# Designing a minibinder for a GCN5-related N-acetyltransferase

How can one small protein satisfy positive, negative and oily surfaces at once? This site on a GCN5-related N-acetyltransferase from Pseudomonadota combines clustered arginines, acidic loops and aromatic side chains. A binder must cover the nonpolar patches without burying charges that lack partners.

Target sequence: MLRAMVINMISIQQLATLPPQLLDFEREAVDQGFNFVGRLIREWQDGSNRFDKPGECLLAVTDNGTLLGVGGLNVDPYVPDGLTGRLRRLYVANAFRRRGIGEALVAALLQRAEQQFHQVRLSTDTESAAAFYSRLGFRAVEDETATHVKML

Starting binder: MSEEEEEILEEQLRFFERLTEDDYTPPERERLMRRFKRFAKRRSPEEVERILEMFERNGPPDYDGHGPLRR

Here is the predicted structure of the unmutated complex.
Amino acid sequence: MLRAMVINMISIQQLATLPPQLLDFEREAVDQGFNFVGRLIREWQDGSNRFDKPGECLLAVTDNGTLLGVGGLNVDPYVPDGLTGRLRRLYVANAFRRRGIGEALVAALLQRAEQQFHQVRLSTDTESAAAFYSRLGFRAVEDETATHVKML
Amino acid sequence: MSEEEEEILEEQLRFFERLTEDDYTPPERERLMRRFKRFAKRRSPEEVERILEMFERNGPPDYDGHGPLRR
């Protein structure tokens, strides 16, 4: 069942180490005004966030060895109930937008989240990300540490 | 709000500003500060202090962690 997606040379896999291509994502993201790919890399390297707590993961989408996107799931540090997850570090390479990769990443992350969490939260300040998450069933909230929530 | 509570709020705002100093661009920091000010004005100083302690341990929310996710 996990291996069925490999037949099409596109796979979604949990990362145990950062692929070198993430440096290309960082460069592309910085050119677009986003610093969070760099933060992902730095936090992984210094050990402060390797997505390795129970229920956490960092997923990558690849096509024949090419990195298309990444997305992470952390335990929500602002809700100390052990039952709330948080989506972080969602990036799809510019060349591969409009192919449903972001939606596939979020679906895979939510499927993982259902095993550990009863809700998933996130924060975003862009209208495009807000519209994207609303389309995927997240609702907007007024909260000091989140802008969107989805009950699982 | 008392003069004392107002002074506490100003100190809390300066503390929050320091938490965001190194990892965010100026536009991101402005947005973070605006959201935090709005929150802090609606909460007691004790509640704001508890949230700041949480941010000190965990960092404030990262609002730019979701890239170009258009349709």

Nothing here is measured: every structure and outcome is a computed prediction. Each variant is made from the incumbent, the best design so far, and its replacements carry forward only if it ranks better.

## Variant 1

Problem: What follows from changing phenylalanine 55 to leucine in the binder's third helix?

Solution: Predicted affinity decreases. Phe55 rests against target Tyr78 and Thr145, and the smaller leucine may cover them less well. The variant cannot be placed reliably, so its contacts are unknown.

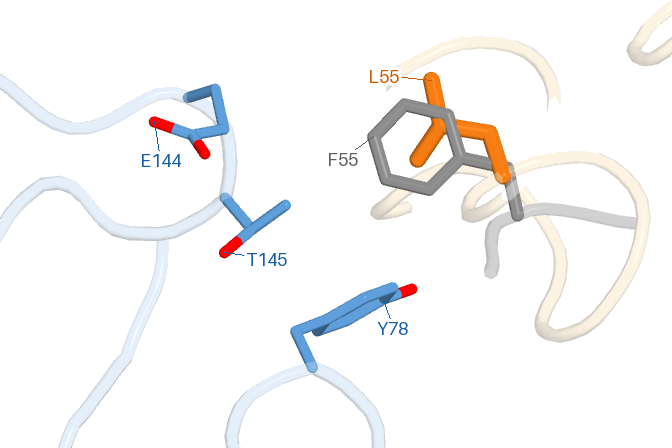
Phenylalanine 55 to leucine, with the old side chain gray, the new one orange, and target Tyr78, Glu144 and Thr145 blue. Each close-up shows one of several predicted models, with close polar atoms joined by dashes; the text goes by what most predictions agree on, which may be fewer bonds.

## Variant 2

Problem: How does the binder fare with asparagine 58 to aspartate in helix 3, plus proline 60 to glutamate and tyrosine 63 to phenylalanine in the following loop?

Solution: It ranks far worse. Originally, Asn58 touches target Pro77, the Pro60 backbone hydrogen-bonds to Tyr78, and Tyr63 lies along Ser123 to Asp125. No dependable complex emerges, and no single replacement can be blamed.

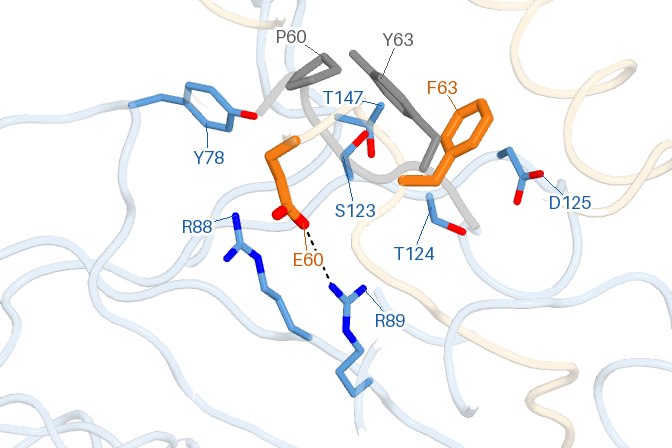
Tyrosine 63 to phenylalanine and proline 60 to glutamate, with target Tyr78, Arg88 and Asp125.

## Variant 3

Problem: What does glycine 59 to tyrosine do in that binder loop?

Solution: It is predicted to be strongly deleterious. The Gly59 backbone hydrogen-bonds to target Tyr78. The new arrangement is uncertain, but the loop may need glycine's small size or unusual backbone freedom.

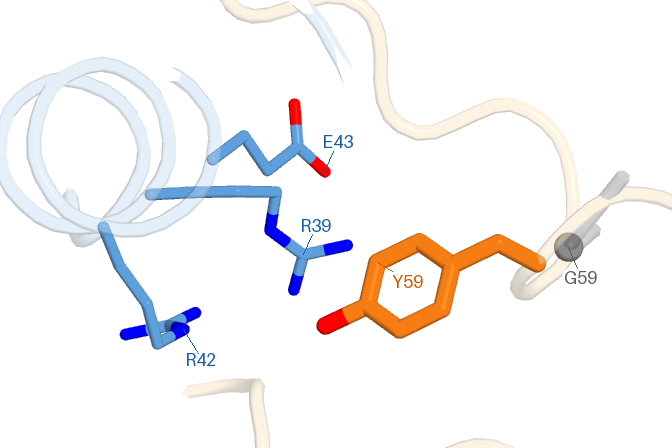
Glycine 59 to tyrosine, with target Arg39, Arg42 and Glu43.

## Variant 4

Problem: What if the binder changes glutamate 28 to methionine (helix 2), leucine 69 to valine (helix 4) and terminal arginine 71 to alanine?

Solution: The combination is expected to hurt. Glu28 and Arg71 only graze the target, whereas Leu69 nestles against target Leu90, Phe132 and Tyr133. Valine might reach that patch poorly, though no trustworthy structure confirms this.

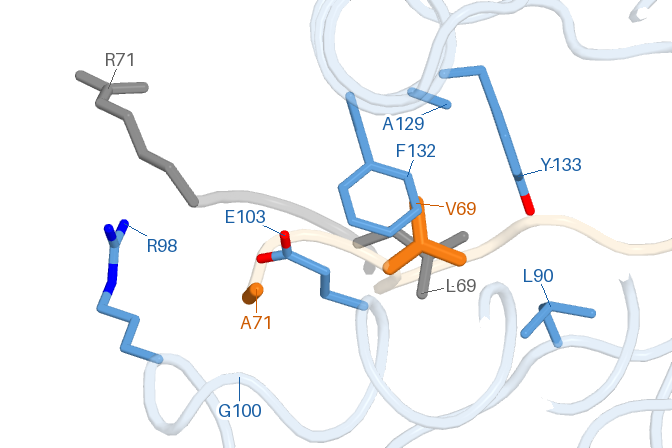
Leucine 69 to valine and arginine 71 to alanine, with target Leu90, Arg98 and Phe132.

## Variant 5

Problem: How do arginine 31 to serine and arginine 35 to lysine, in binder helix 2, combine with glycine 59 to methionine?

Solution: Predicted affinity decreases sharply, and the binder's position becomes unclear. Serine cannot keep Arg31's salt bridge to target Asp125, while Arg35 has only marginal contacts to lose. Replacing the loop glycine may again contribute.

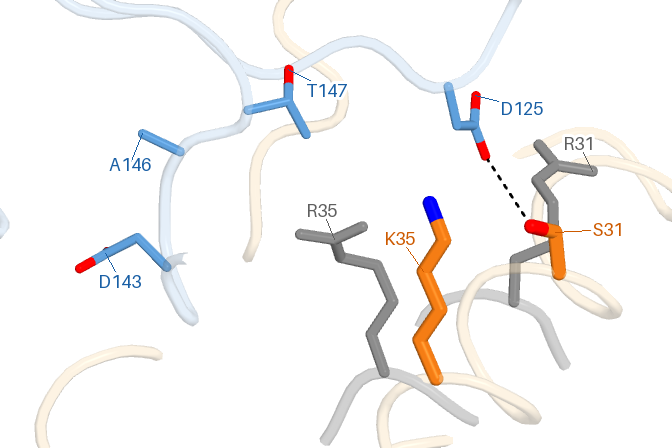
Arginine 35 to lysine and arginine 31 to serine, with target Asp125 and Asp143.

## Variant 6

Problem: What comes of the binder replacements arginine 43 to isoleucine (loop), isoleucine 51 to glutamate (helix 3) and arginine 71 to asparagine?

Solution: The variant is inferior by the score. Target Glu144 originally pairs with Arg43 and touches Ile51. Removing a positive partner and adding a negative neighbor could repel it, although the new geometry is unresolved.

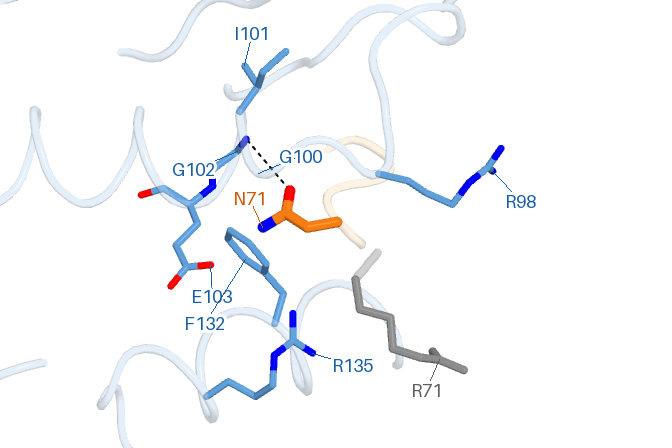
Arginine 71 to asparagine, with target Arg98, Phe132 and Arg135.

## Variant 7

Problem: Where does the binder rank with isoleucine 51 to asparagine and, in its long loop, proline 61 to valine and tyrosine 63 to isoleucine?

Solution: Far worse, with no reliable placement. All three original residues supply packing, Pro61 against target Tyr78 and Thr145. Losing proline's rigidity may matter, but the effects cannot be separated.

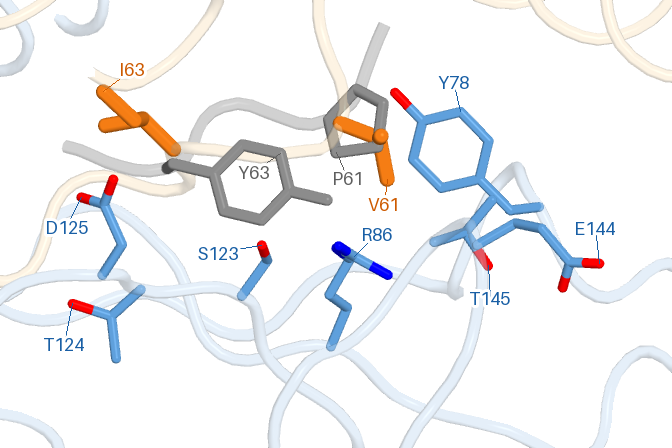
Proline 61 to valine and tyrosine 63 to isoleucine, with target Tyr78, Asp125 and Thr145.

## Variant 8

Problem: What happens when the binder combines arginine 31 to lysine, phenylalanine 55 to leucine and leucine 69 to tyrosine?

Solution: Together they are expected to hurt greatly. Leu55 already ranks worse alone. Lysine might also reach target Asp125 less well, and tyrosine might crowd target Leu90, but the modelled complex is too uncertain to tell.

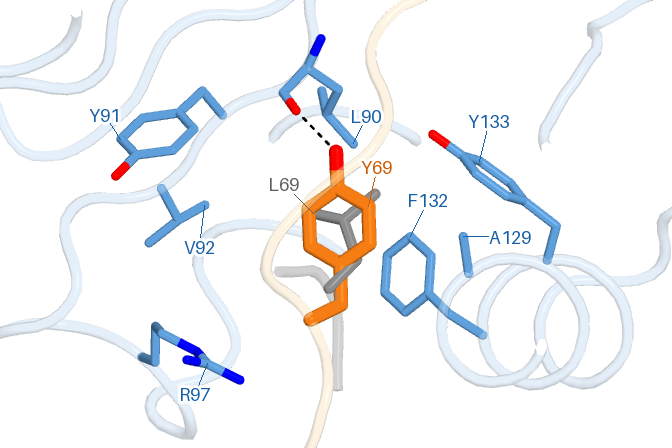
Leucine 69 to tyrosine, with target Leu90, Phe132 and Tyr133.

## Variant 9

Problem: How does the binder respond to glutamate 28 to leucine, arginine 43 to glutamate and phenylalanine 55 to leucine?

Solution: Predicted affinity decreases steeply, and no convincing fit is found. Reversing the charge that pairs with target Glu144 plausibly compounds the loss of the Phe55 ring.

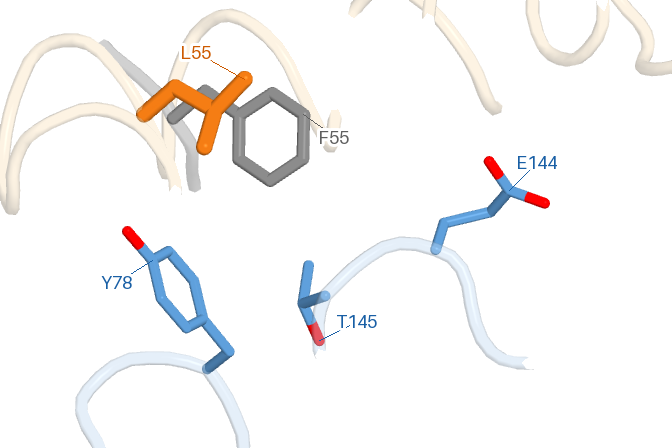
Phenylalanine 55 to leucine, with target Tyr78, Glu144 and Thr145.

## Variant 10

Problem: What does arginine 35 to lysine do alone in binder helix 2?

Solution: It ranks worse. Arg35 skims target Asp125, Asp143, Ala146 and Thr147, while lysine keeps the charge and hydrogen-bonds to target Ser123. These contacts do not explain the decline.

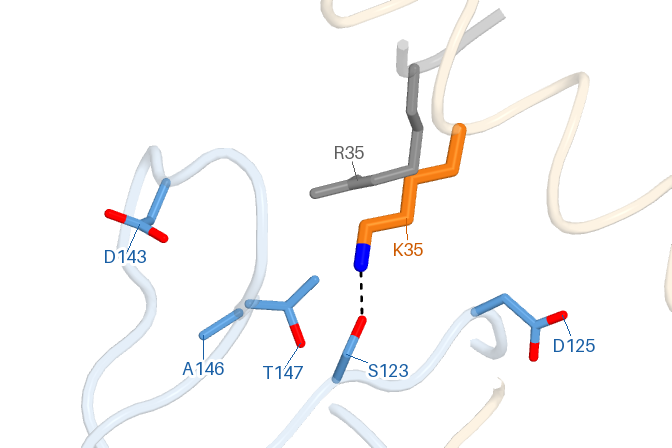
Arginine 35 to lysine, with target Ser123, Asp125 and Asp143.

## Variant 11

Problem: And arginine 35 to asparagine, at the same binder position?

Solution: This is predicted to be deleterious. The short, neutral side chain makes no lasting target contact. Since lysine also loses, arginine's reach or guanidinium group may matter beyond charge alone.

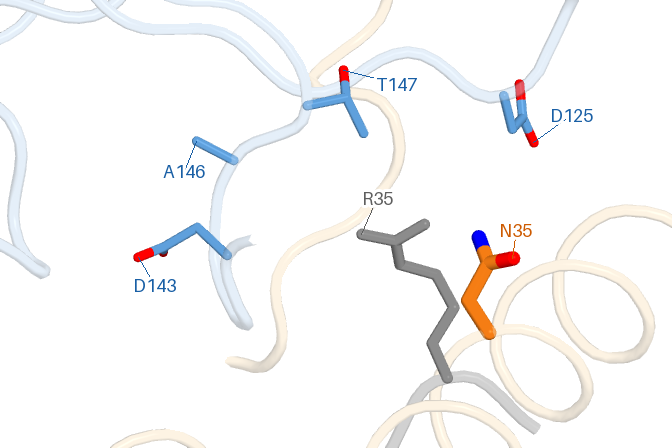
Arginine 35 to asparagine, with target Asp125, Asp143 and Ala146.

## Variant 12

Problem: What follows from proline 68 to leucine in binder helix 4?

Solution: Predicted affinity increases greatly, making this the incumbent. Pro68 lies against target Phe34 and Arg97, whereas leucine merely brushes Val92, so local packing hardly explains the gain.

The binder shifts: its Thr25 now meets target Gly33 and Phe34, and its Asp23 leans on Arg42, while its Gly65 and His66 lose hydrogen bonds to the target backbone. Removing proline's constraint may permit a better overall fit.

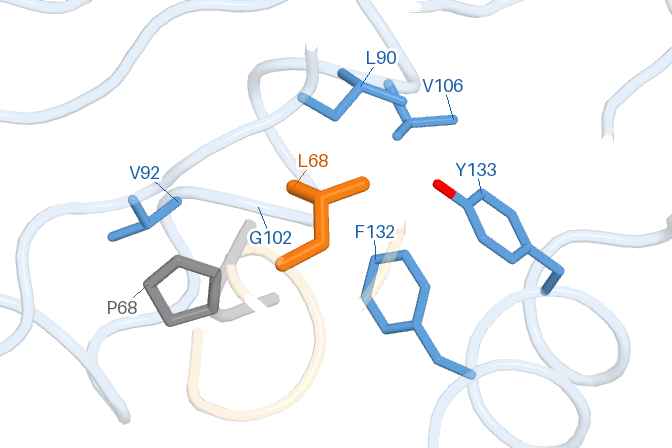
Proline 68 to leucine, with the old binder overlaid on the new pose and target Leu90, Val92 and Phe132.

## Variant 13

Problem: How do proline 27 to tyrosine, glutamate 47 to arginine and arginine 70 to alanine fare in binder helices 2, 3 and 4?

Solution: The set is predicted to be beneficial and carries forward. Tyr27 covers target Gly33 and Phe34, where proline made little contact. Arg47 forms a salt bridge to target Glu144, which glutamate could not. Position 70 trades a backbone hydrogen bond with target Arg98 for packing against Ser128, Ala129 and Phe132. Any of these could contribute, as could a new salt bridge from binder Asp64 to target Arg88.

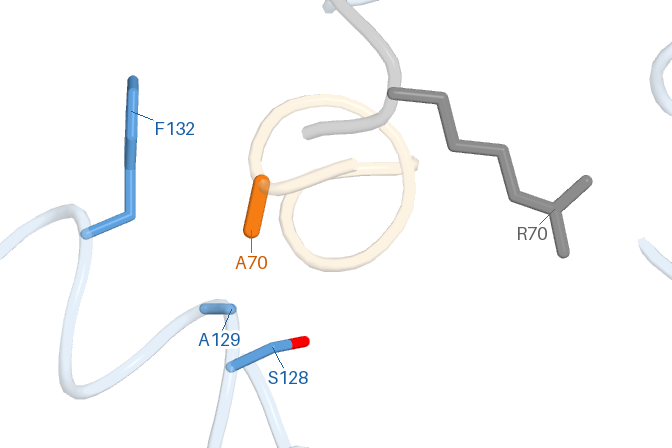
Arginine 70 to alanine, with the old binder overlaid on the new pose and target Ser128, Ala129 and Phe132.

## Variant 14

Problem: What is the effect of tyrosine 63 to proline in the binder's long loop?

Solution: It is predicted to be roughly neutral, so the incumbent stays. Packing along target Ser123 to Asp125 gives way to glancing contacts. New packing by binder Arg31 and Asp64 may compensate, and the aromatic ring appears dispensable here.

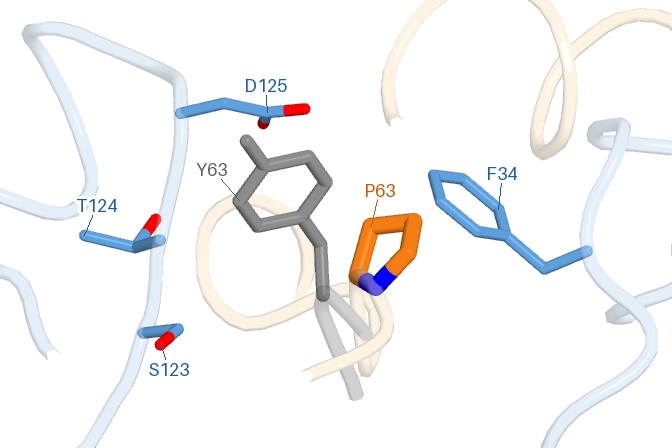
Tyrosine 63 to proline, with target Phe34, Ser123, Thr124 and Asp125.

## Variant 15

Problem: What if the binder changes aspartate 23 to leucine (loop), methionine 54 to lysine (helix 3) and leucine 68 to tyrosine?

Solution: The variant is far inferior by the score. Leu23 keeps the backbone hydrogen bonds but loses the salt bridge to target Arg42, and Lys54 largely leaves target Tyr78. Leu68, by now seated against target Gln32, Phe34, Phe36 and Tyr91, yields to a tyrosine lying toward Leu90 and Arg97. Each change could be costly.

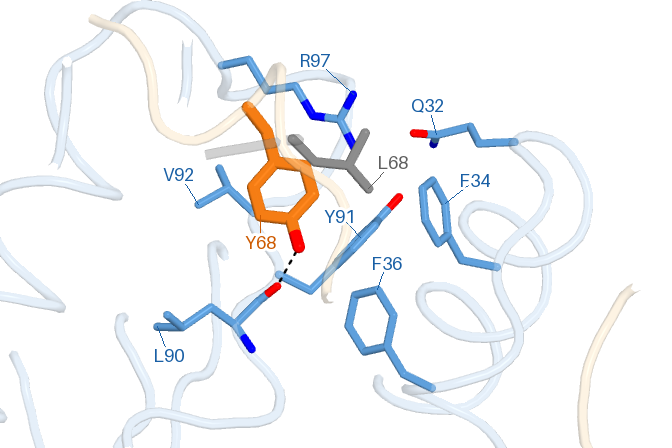
Leucine 68 to tyrosine, with target Phe34, Phe36, Leu90 and Tyr91.

## Variant 16

Problem: How does aspartate 62 to glutamate in the binder loop combine with glycine 67 to aspartate and leucine 69 to isoleucine in helix 4?

Solution: The trio is expected to help and joins the incumbent. The longer Glu62 keeps salt bridges to target Arg39 and Arg89 and adds Arg88. Where glycine scarcely made contact, Asp67 hydrogen-bonds to target Thr124, Thr126 and the Asp125 backbone. Ile69 retains target Leu90, Val92 and Phe132, exchanging Gly102 for Tyr91. Better polar pairing is a plausible cause, though no replacement is tested alone.

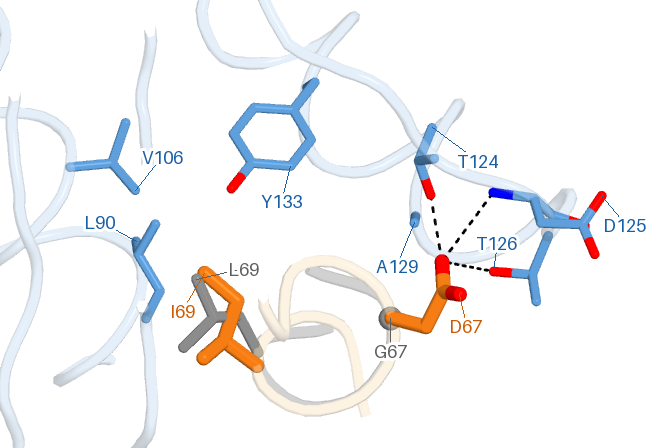
Leucine 69 to isoleucine and glycine 67 to aspartate, with target Leu90, Thr124 and Thr126.

## Variant 17

Problem: What results from glutamate 28 to glycine, arginine 47 to tryptophan and leucine 68 to isoleucine in the binder's helices?

Solution: Predicted affinity decreases greatly. In the incumbent, Glu28 pairs with target Arg39 and hydrogen-bonds to the Asn35 and Phe36 backbone; glycine loses all this and may loosen the helix. Trp47 touches target Glu144 without a salt bridge. Ile68 keeps its aromatic neighbors, so lost polar contacts seem the likelier cause.

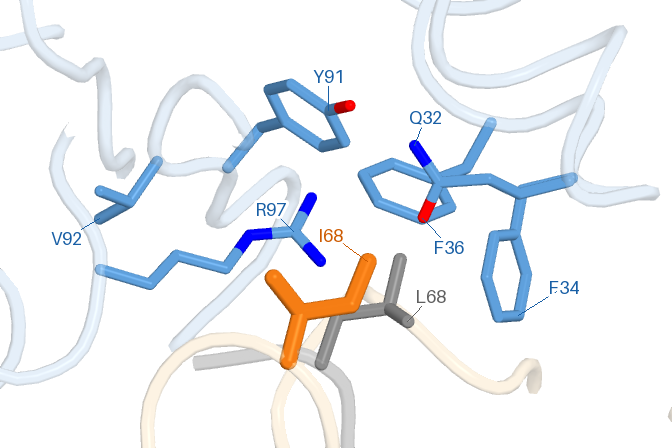
Leucine 68 to isoleucine, with target Phe34, Phe36 and Tyr91.

## What this target wants

The best design is variant 16, which includes the replacements from variants 12 and 13 and ranks far better than the start.

Final binder: MSEEEEEILEEQLRFFERLTEDDYTPYERERLMRRFKRFAKRRSPERVERILEMFERNGPPEYDGHDLIAR

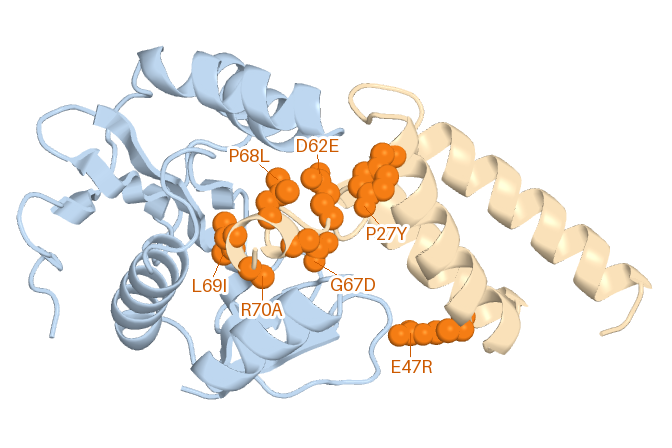
The final complex, with the target pale blue, the binder pale orange and side chains differing from the start as orange spheres.

The predictions favor matching charge region by region. Acidic binder residues Asp23, Glu28, Glu62 and Asp64 face the target's arginines. Binder Arg31 and Arg34 meet target Asp125, while Arg43 and Arg47 meet Glu144. At binder position 35, arginine outranks lysine and asparagine.

In helix 4, they favor nonpolar Leu68, Ile69 and Ala70 against the target's aromatic and aliphatic surface, with His66 and Asp67 supplying hydrogen bonds. Only leucine in place of Pro68 is shown to improve the ranking alone. Near target Tyr78, they favor the binder's aromatic Phe55 and tiny Gly59, whereas position 63 tolerates proline.

The predictions discourage bulk at binder position 59, losing the ring at 55 and proline at 68. Removing or reversing paired charges also looks unfavorable, although that evidence comes only from combined replacements.